# Side-chain replacements in a minibinder against an Escherichia coli acyltransferase

Target, an E. coli acyltransferase or one domain of it: MFASGVQIRTTDSHSITDMDGNRINPAKNISIGDKCWIGLDALIMKGAFIPDETIVGARATVTGKFSERNIIIAGTPAKIIKTGVKWDRRLL

Starting minibinder, 74 residues: SNYYNLRLELYQDKKGKKVLEFRSGDKEIPAVRSQISDDKDAEKFQKTVKEKFGINIEILDYGKDYLDLRIWEQ

Here is the predicted structure of the unmutated complex.
């Protein structure tokens, strides 16, 4: 489930080079697993790997790879704030 | 209606082309997969994902080895 305003960016849009002019910021793959809840206005950046059944907090910036499923990640940069969770589309 | 069991992958295929894939965990629902090379590809993919998954996608930018997009609900 994707909320509104989620952006998914595989590149920084422009080049960053070392002092010799070699580009050091290539585009990277992004993976968002099954049954994720991606919060309002979350930013998913190059190299992000979000495992199955992950909750991404509103306005989180995801820049890295997470290996554990059934987690909540949040913040800028996103970090695990809770483990061992599920989400439900119903208001229980 | 949004599918709550959706997978999204942005990867290079074996030929080095950037592939965008939306996939349900329901095995009976085929994945929507595209290589975005021009604005027609982008428009077609946006339309297909909306029809199949009820998800509004805007392709923000694309190139040989990258793809950027925004998702929003109506």
């Amino acid at each position: 489930m994707f909320a509104s305003g989620v952006q998914i960016r595989t590149t920084d849009s422009h080049s960053i080079t070392d002092m010799d002019g070699n580009r050091i910021n290539p585009a990277k793959n992004i993976s968002i697993g099954d049954k994720c809840w991606i919060g309002l206005d979350a930013l998913i950046m190059k190299g992000a790997f979000i495992p199955d059944e992950t909750i991404v907090g509103a306005r989180a910036t995801v820049t890295g790879k997470f290996s554990e499923r059934n987690i909540i990640i949040a913040g800028t940069p996103a970090k695990i704030i809770k483990t061992g969770v599920k989400w439900d589309r119903r208001l229980l | 209606s949004n599918y709550y069991n959706l997978r999204l992958e942005l990867y290079q295929d074996k030929k080095g082309k950037k592939v965008l894939e939306f996939r349900s965990g329901d095995k009976e629902i085929p994945a929507v997969r595209s290589q975005i090379s021009d604005d027609k590809d982008a428009e077609k993919f946006q339309k297909t994902v909306k029809e199949k998954f009820g998800i509004n996608i805007e392709i923000l930018d694309y190139g040989k080895d990258y793809l950027d997009l925004r998702i929003w609900e109506q």

The site comprised two stretches of target strand, Gln7 to Arg9 and Ile30 to Ile32, and the loops around them. The binder's first strand made backbone hydrogen bonds with target Ile30 and Ile32, while its fifth strand paired with the target between Gly5 and Thr10. Target Phe2, Ile8 and Ile32 offered hydrophobic surface, and binder Tyr4 lay against target Met1, Lys35, Trp87 and Arg89.

Every structure and outcome described here was computed, and none was measured in an experiment. Each design was made from, and compared with, the best one so far, called the baseline, which changed only where stated. Residues belong to the binder unless assigned to the target.

## Leu8Ile and Asp65Ile

Leu8, in the first strand, contacted target Phe2, Ile8 and Ile32, and bonded to the backbone of the last. Asp65, in a loop, only grazed target Ala27. Replacing both with isoleucine was predicted to be deleterious. The complex could not be modelled reliably, so neither the branching introduced at position 8 nor the charge lost at 65 could be singled out.

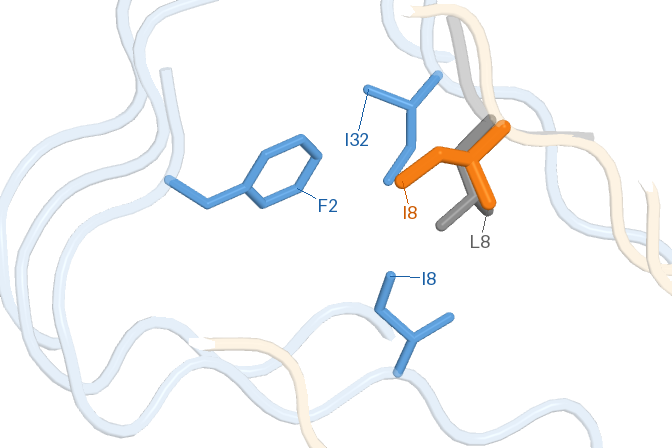
Leu8Ile beside target Phe2, Ile8 and Ile32, with the old side chain in gray, the new one in orange and target residues in blue. Each close-up shows one of several predicted models, with close polar atoms joined by dashes; the description keeps to bonds found in a majority of the models.

## Leu6Ala and Glu73Lys

Leu6, in the first strand, brushed target Phe2 and Gly33 to Lys35. Glu73, near the binder's end, rested on target Ala3 and made a backbone hydrogen bond to target Ser4. The double replacement scored below the baseline and gave no dependable binding geometry. Either the smaller side chain or the reversed charge may have been responsible.

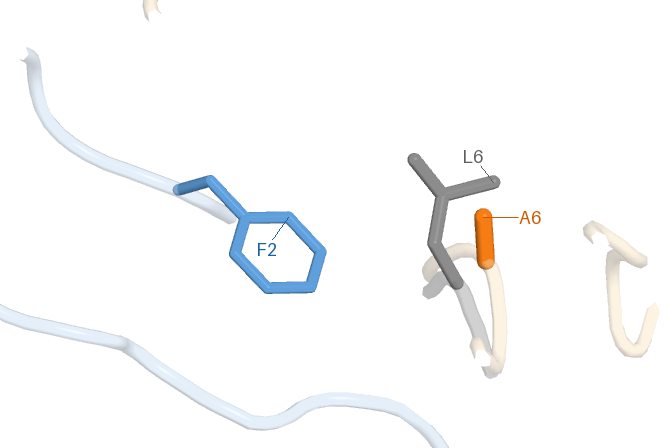
Leu6Ala with target Phe2.

## Ile71Val

Ile71, in the fifth strand, touched target Phe2 and paired with the backbone of target Gly5 and Val6. Shortening it by one carbon was expected to enhance affinity, and this design became the baseline. Val71 contacted target Phe2, Val6 and Ile8, keeping the bond to Val6. Glu73 gave up target Ser4 and engaged target Met1, Phe2 and Arg89, the last through a salt bridge. The end of the strand may have settled more closely against the target.

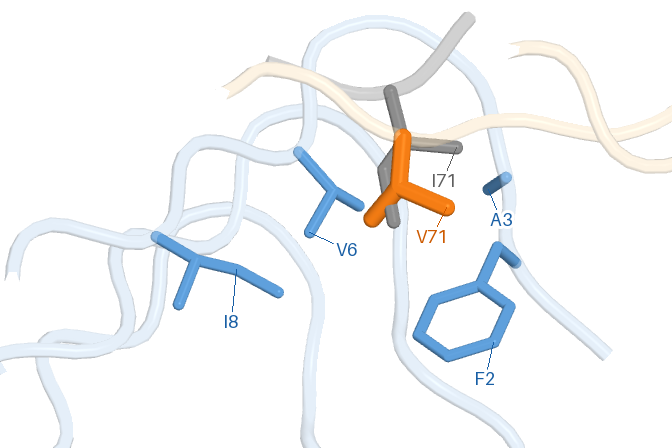
Ile71Val among target Phe2, Ala3, Val6 and Ile8.

## Asp68Asn and Val71Ile

Asp68, also in the fifth strand, lay along target Arg9, formed a salt bridge with it and hydrogen-bonded to the backbone of target Thr10. Val71 sat against target Phe2, Val6 and Ile8. With asparagine at 68 and isoleucine restored at 71, the design was predicted to bind far better and took over as the baseline.

Asn68 kept everything but the salt bridge, and Ile71 kept valine's contacts. Elsewhere, Phe22 reached target Phe2 and Leu60 reached target Gln7. Because this sequence differed from the start only by Asp68Asn, that replacement accounted for the gain over the start. A neutral amide, which can both donate and accept hydrogen bonds, may suit a position near the target backbone better than a carboxylate that is costly to desolvate.

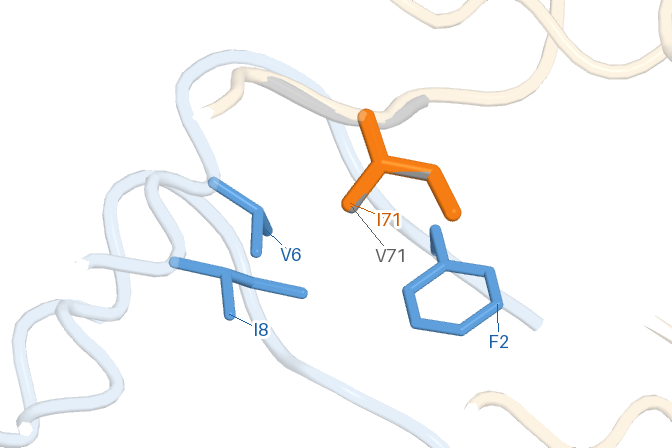
Val71Ile with target Phe2, Val6 and Ile8.

## Arg7Tyr and Asn68Asp

Arg7, in the first strand, touched target Gly33 and formed salt bridges with target Asp34 and Asp52. Asn68 contacted target Arg9 and Thr10. This design scored far below the baseline, and its placement on the target was uncertain. Tyrosine could not supply arginine's charge, and Asp68 undid the earlier gain, so both replacements may have contributed.

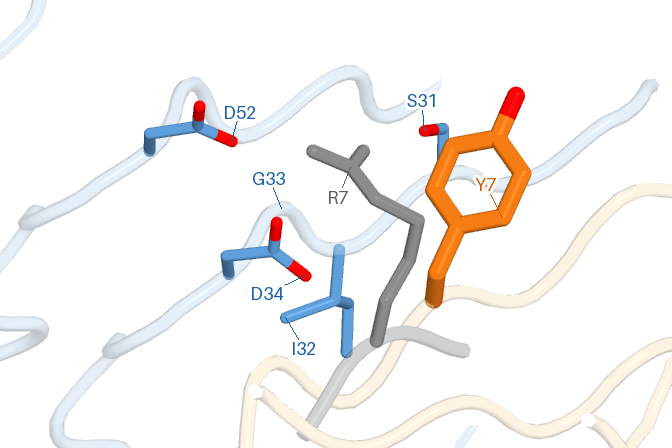
Arg7Tyr laid onto the earlier design's pose, near target Ser31, Gly33, Asp34 and Asp52.

## Glu9Gly and Thr48Lys

Glu9, in the first strand, lay against target Ser31 and hydrogen-bonded to it. Thr48, in the helix, had no lasting contact with the target. The pair was predicted to be beneficial and was carried forward as the new baseline.

Gly9 only skimmed target Thr10 and Asn29, but the pose shifted and the first strand slipped by two residues. Leu6 now paired with target Ile32, while Leu8 paired with target Ile30 and touched target Thr10. Arg7 lost both salt bridges. Glycine may have allowed this new register, although this design alone could not separate its effect from that of Lys48.

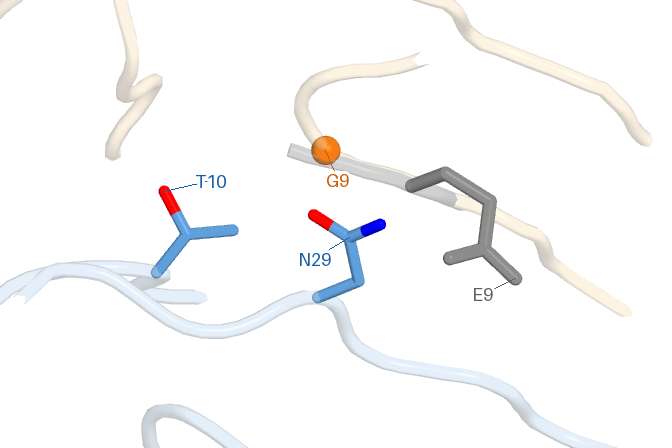
Glu9Gly near target Thr10 and Asn29, with the old binder laid onto the new pose.

## Leu8Ala and Lys14Glu

Leu8 now contacted target Ile8 and Thr10 in addition to its backbone bond with target Ile30. Lys14 lay in a loop with no regular target partner. Together the replacements were expected to reduce affinity greatly. Ala8 retained only the backbone bond, and Ile71 also lost touch with target Ile8. A methyl group probably covered too little of this hydrophobic patch, though the charge reversal at 14 may have mattered too.

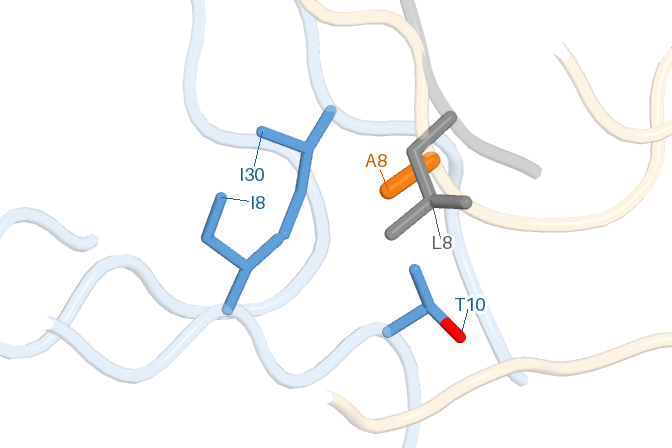
Leu8Ala with target Ile8, Thr10 and Ile30.

## Leu10Ala

In the shifted first strand, Leu10 engaged the target only through a backbone hydrogen bond to Asn29. Alanine here was predicted to bind worse. That bond survived, while Asn5 gained contact with target Asp34 and Glu73 lost a bond to target Phe2. The contacts offered little explanation; leucine may have supported the binder's own fold.

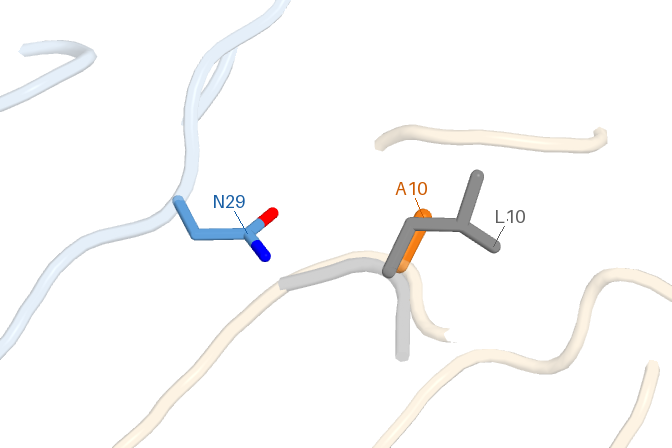
Leu10Ala beside target Asn29.

## Tyr3Leu and Leu8Ser

Tyr3, in the opening loop, paired with the backbone of target Lys35, and Leu8 contacted target Ile8, Thr10 and Ile30. The two replacements were predicted to be strongly deleterious. Leu3 merely brushed target Lys35, Ser8 held no persistent contact, and the pose moved, parting Leu6 from target Ile32. A small polar residue probably suited the patch at position 8 poorly, but its share of the loss was not isolated.

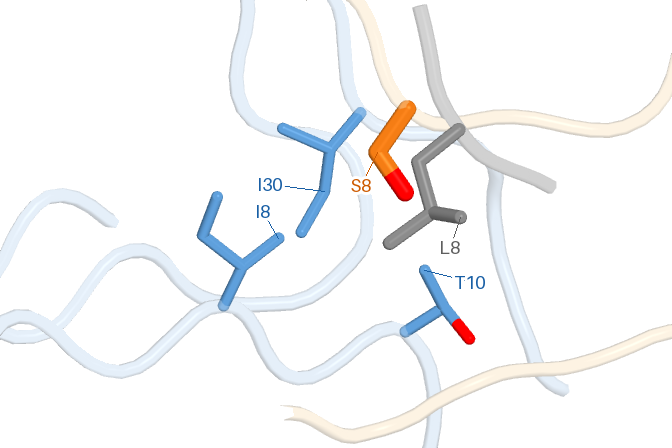
Leu8Ser with target Ile8, Thr10 and Ile30.

## Leu10Ala and Lys18Ala

Leu10 had its backbone bond to target Asn29, whereas Lys18, in the second strand, no longer had a consistent target partner. With alanine at both, the design scored below the baseline. Ala10 paired with target Ile30, Arg7 returned to target Gly33 and Asp34, and Leu6 left target Ile32. The strand appeared to have slid back toward its original register, which may have cost it the newer hydrophobic contacts.

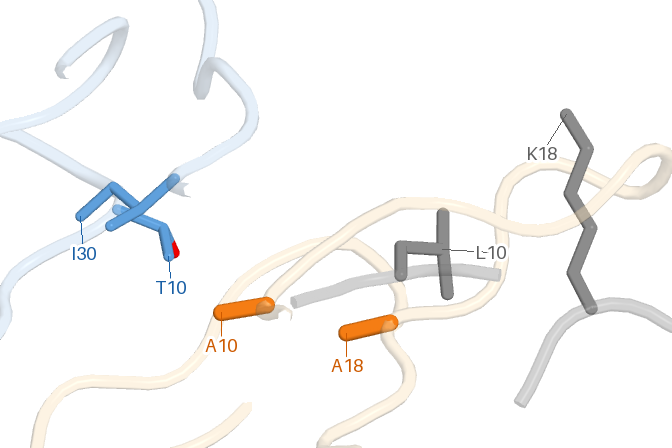
Leu10Ala and Lys18Ala, with target Thr10 and Ile30 drawn and the old binder laid onto the new pose.

## Leu10Ala and Val49Ala

This design changed Leu10, bonded to target Asn29, along with Val49, a helix residue with no sustained target contact. It was predicted to bind much worse. Ala10 kept its bond, and the interface changed too little to explain the result. Trimming two hydrophobic side chains may have loosened the binder's core.

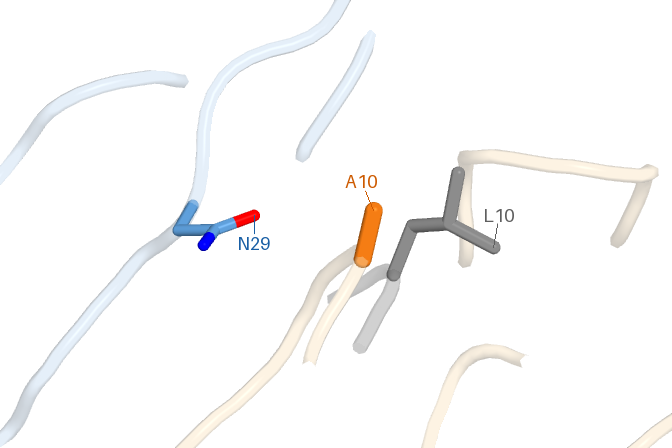
Leu10Ala next to target Asn29.

## Leu10Lys

Leu10, whose backbone bonded to target Asn29, was next exchanged for a long, charged residue. A large reduction in affinity was expected. Lys10 preserved the bond, and Asn5 and Gly25 even gained bonds to target Asp34. Since both lysine and alanine fared poorly with this bond intact, the position seemed to need hydrophobic bulk, perhaps for the binder's internal packing.

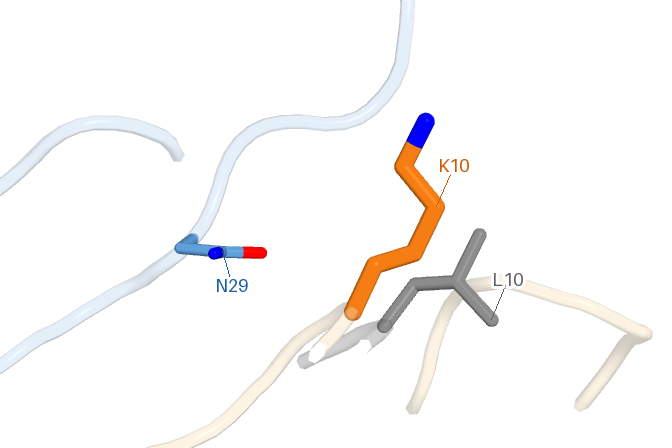
Leu10Lys beside target Asn29.

## Gly9Tyr

Gly9 made only glancing contact with target Thr10 and Asn29. Tyrosine in its place scored far below the baseline. The ring settled against target Asn29, and Tyr11 lost its own contact with that residue. A side chain here may have interfered with the close fit of the strand.

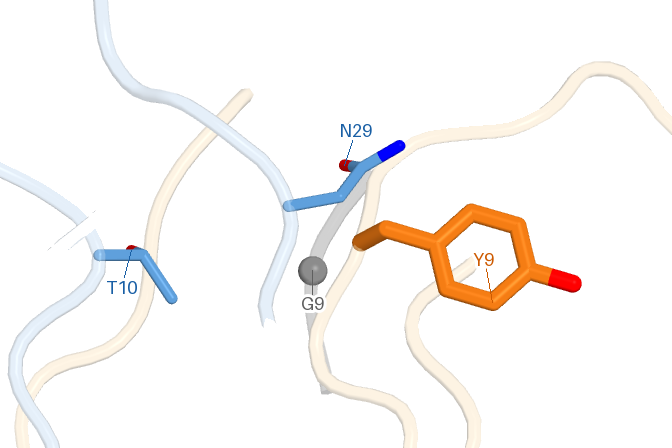
Gly9Tyr with target Thr10 and Asn29.

## Arg7Lys and Gln12Lys

Since the shift, Arg7 had only grazed target Ile30 and Ser31, and Gln12, further along the first strand, had no stable target contact. Lysine at both positions was predicted to be deleterious. Lys7 made the same light contacts and Lys12 gained none, while Glu73 lost its bond to the backbone of target Phe2. These small changes gave no clear cause.

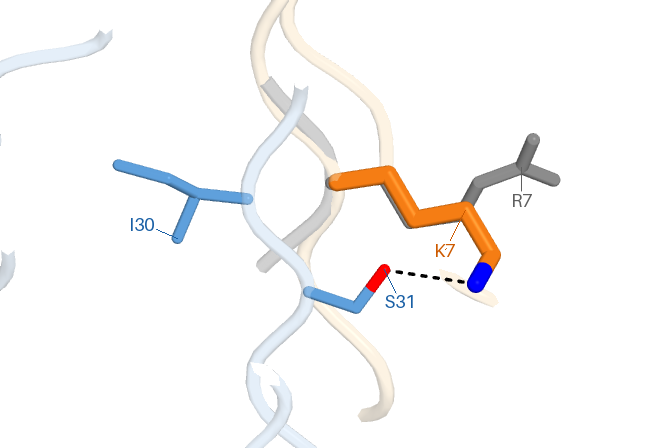
Arg7Lys near target Ile30 and Ser31.

## Gly9Glu

Gly9, lightly touching target Thr10 and Asn29, was returned to glutamate while Lys48 stayed. The reversion was predicted to bind far worse. Glu9 bonded to target Ser31 again and Arg7 recovered its salt bridge with target Asp52, but Leu6 lost target Ile32 and Leu8 lost target Thr10. This isolated the value of glycine. As with tyrosine, a side chain seemed to disturb the strand's preferred fit, and the regained polar contacts did not compensate.

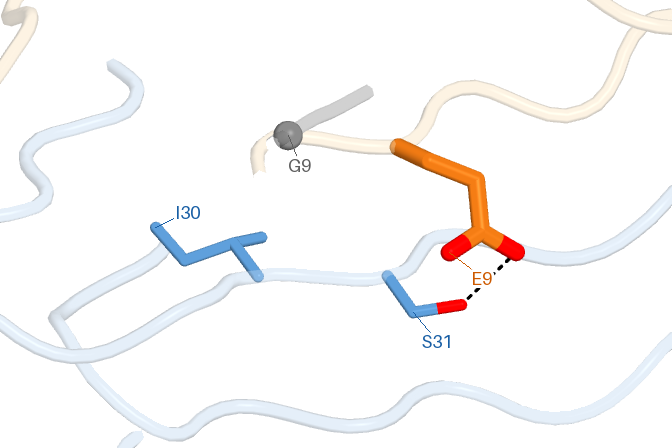
Gly9Glu with target Ile30 and Ser31, the old binder laid onto the new pose.

## Leu10Ala and Ala31Pro

Leu10 bonded to target Asn29, and Ala31 sat in a loop without steady target contact. Their joint replacement was expected to reduce affinity sharply. Ala10 held its bond and Pro31 found no partner, so the interface gave little clue. Proline may have strained the loop, adding to the cost of Leu10Ala.

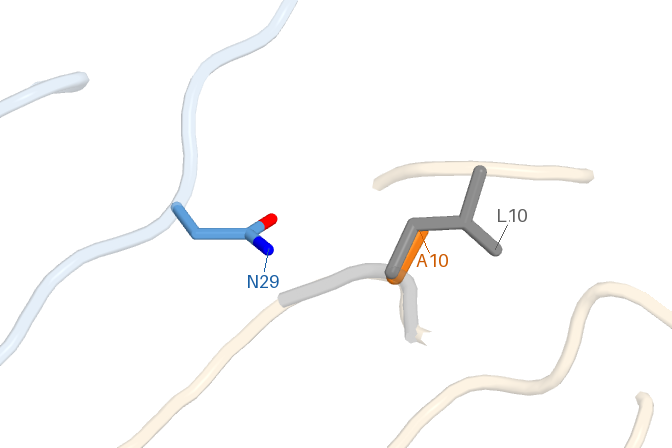
Leu10Ala and the adjacent target Asn29.

## Leu10Ala and Ile57Val

Here Leu10, with its bond to target Asn29, was shortened together with Ile57, a fourth-strand residue that made no lasting target contact. The design scored below the baseline, as Leu10Ala had alone. The bond persisted and Tyr3 gained contact with target Lys35. Valine evidently did not offset the loss of leucine.

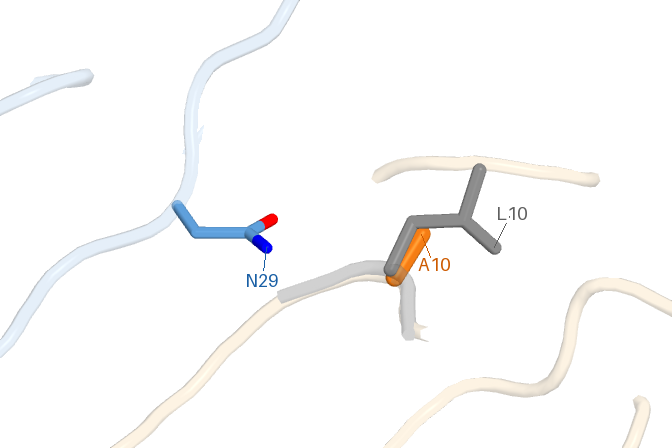
Leu10Ala shown with target Asn29.

## Leu6Pro and Gly9Glu

Leu6 lay against target Ile8 and Ile32 and paired with the backbone of Ile32, while Gly9 skimmed target Thr10 and Asn29. This combination was predicted to be highly deleterious. The pose shifted: Pro6 only brushed target Ile32 to Asp34, Glu9 returned to target Ser31, and Leu8 lost its hold on target Ile8, Thr10 and Ile30. Proline lacks the backbone NH used in strand pairing, but Gly9Glu alone had already caused a large predicted loss, so proline's share was unclear.

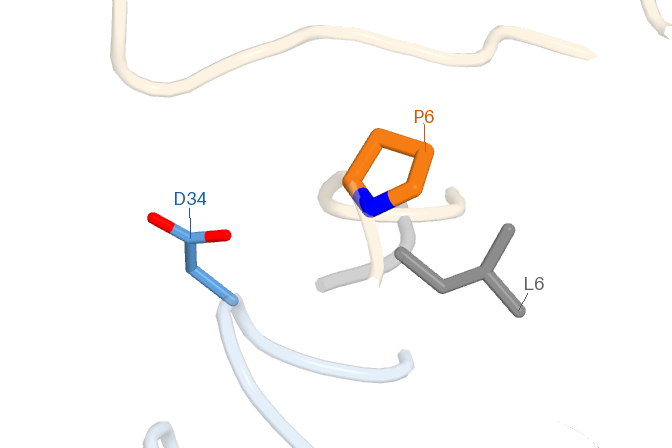
Leu6Pro near target Asp34, with the old binder laid onto the new pose.

## The resulting design

The best design overall carried Glu9Gly, Thr48Lys and Asp68Asn: SNYYNLRLGLYQDKKGKKVLEFRSGDKEIPAVRSQISDDKDAEKFQKKVKEKFGINIEILDYGKDYLNLRIWEQ

It was predicted to bind far better than the starting design, with a confidently modelled interface.

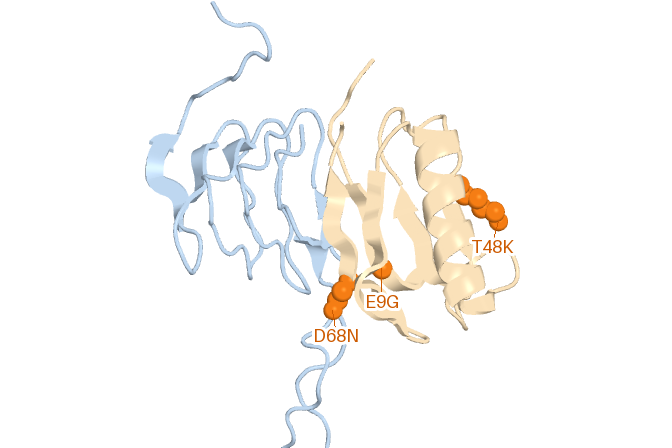
The whole final complex, with the target in pale blue, the binder in pale orange and the side chains that differ from the start as orange spheres.

## What this target wants from a binder

The predictions favored two binder strands paired with the target's backbone and reinforced by hydrophobic side chains. In the first, Leu6 and Leu8 paired with target Ile32 and Ile30 and both contacted target Ile8. In the fifth, Leu67, Leu69 and Ile71 paired with target Thr10, Ile8 and Val6. Position 71 also reached target Phe2 and accepted valine as well as isoleucine. Tyr4 and Glu73 both met target Met1 and Arg89.

The clearest predicted preferences were for glycine at 9, neutral asparagine over aspartate at 68, and leucine at 10 despite its side chain's lack of steady target contact. The models argued against glutamate or tyrosine at 9 and alanine or lysine at 10. Shrinking Leu6 or Leu8, or placing proline at 6, also looked unfavorable, though these were tested only alongside other replacements. Salt bridges were a poor guide, since two of the improvements came with their loss.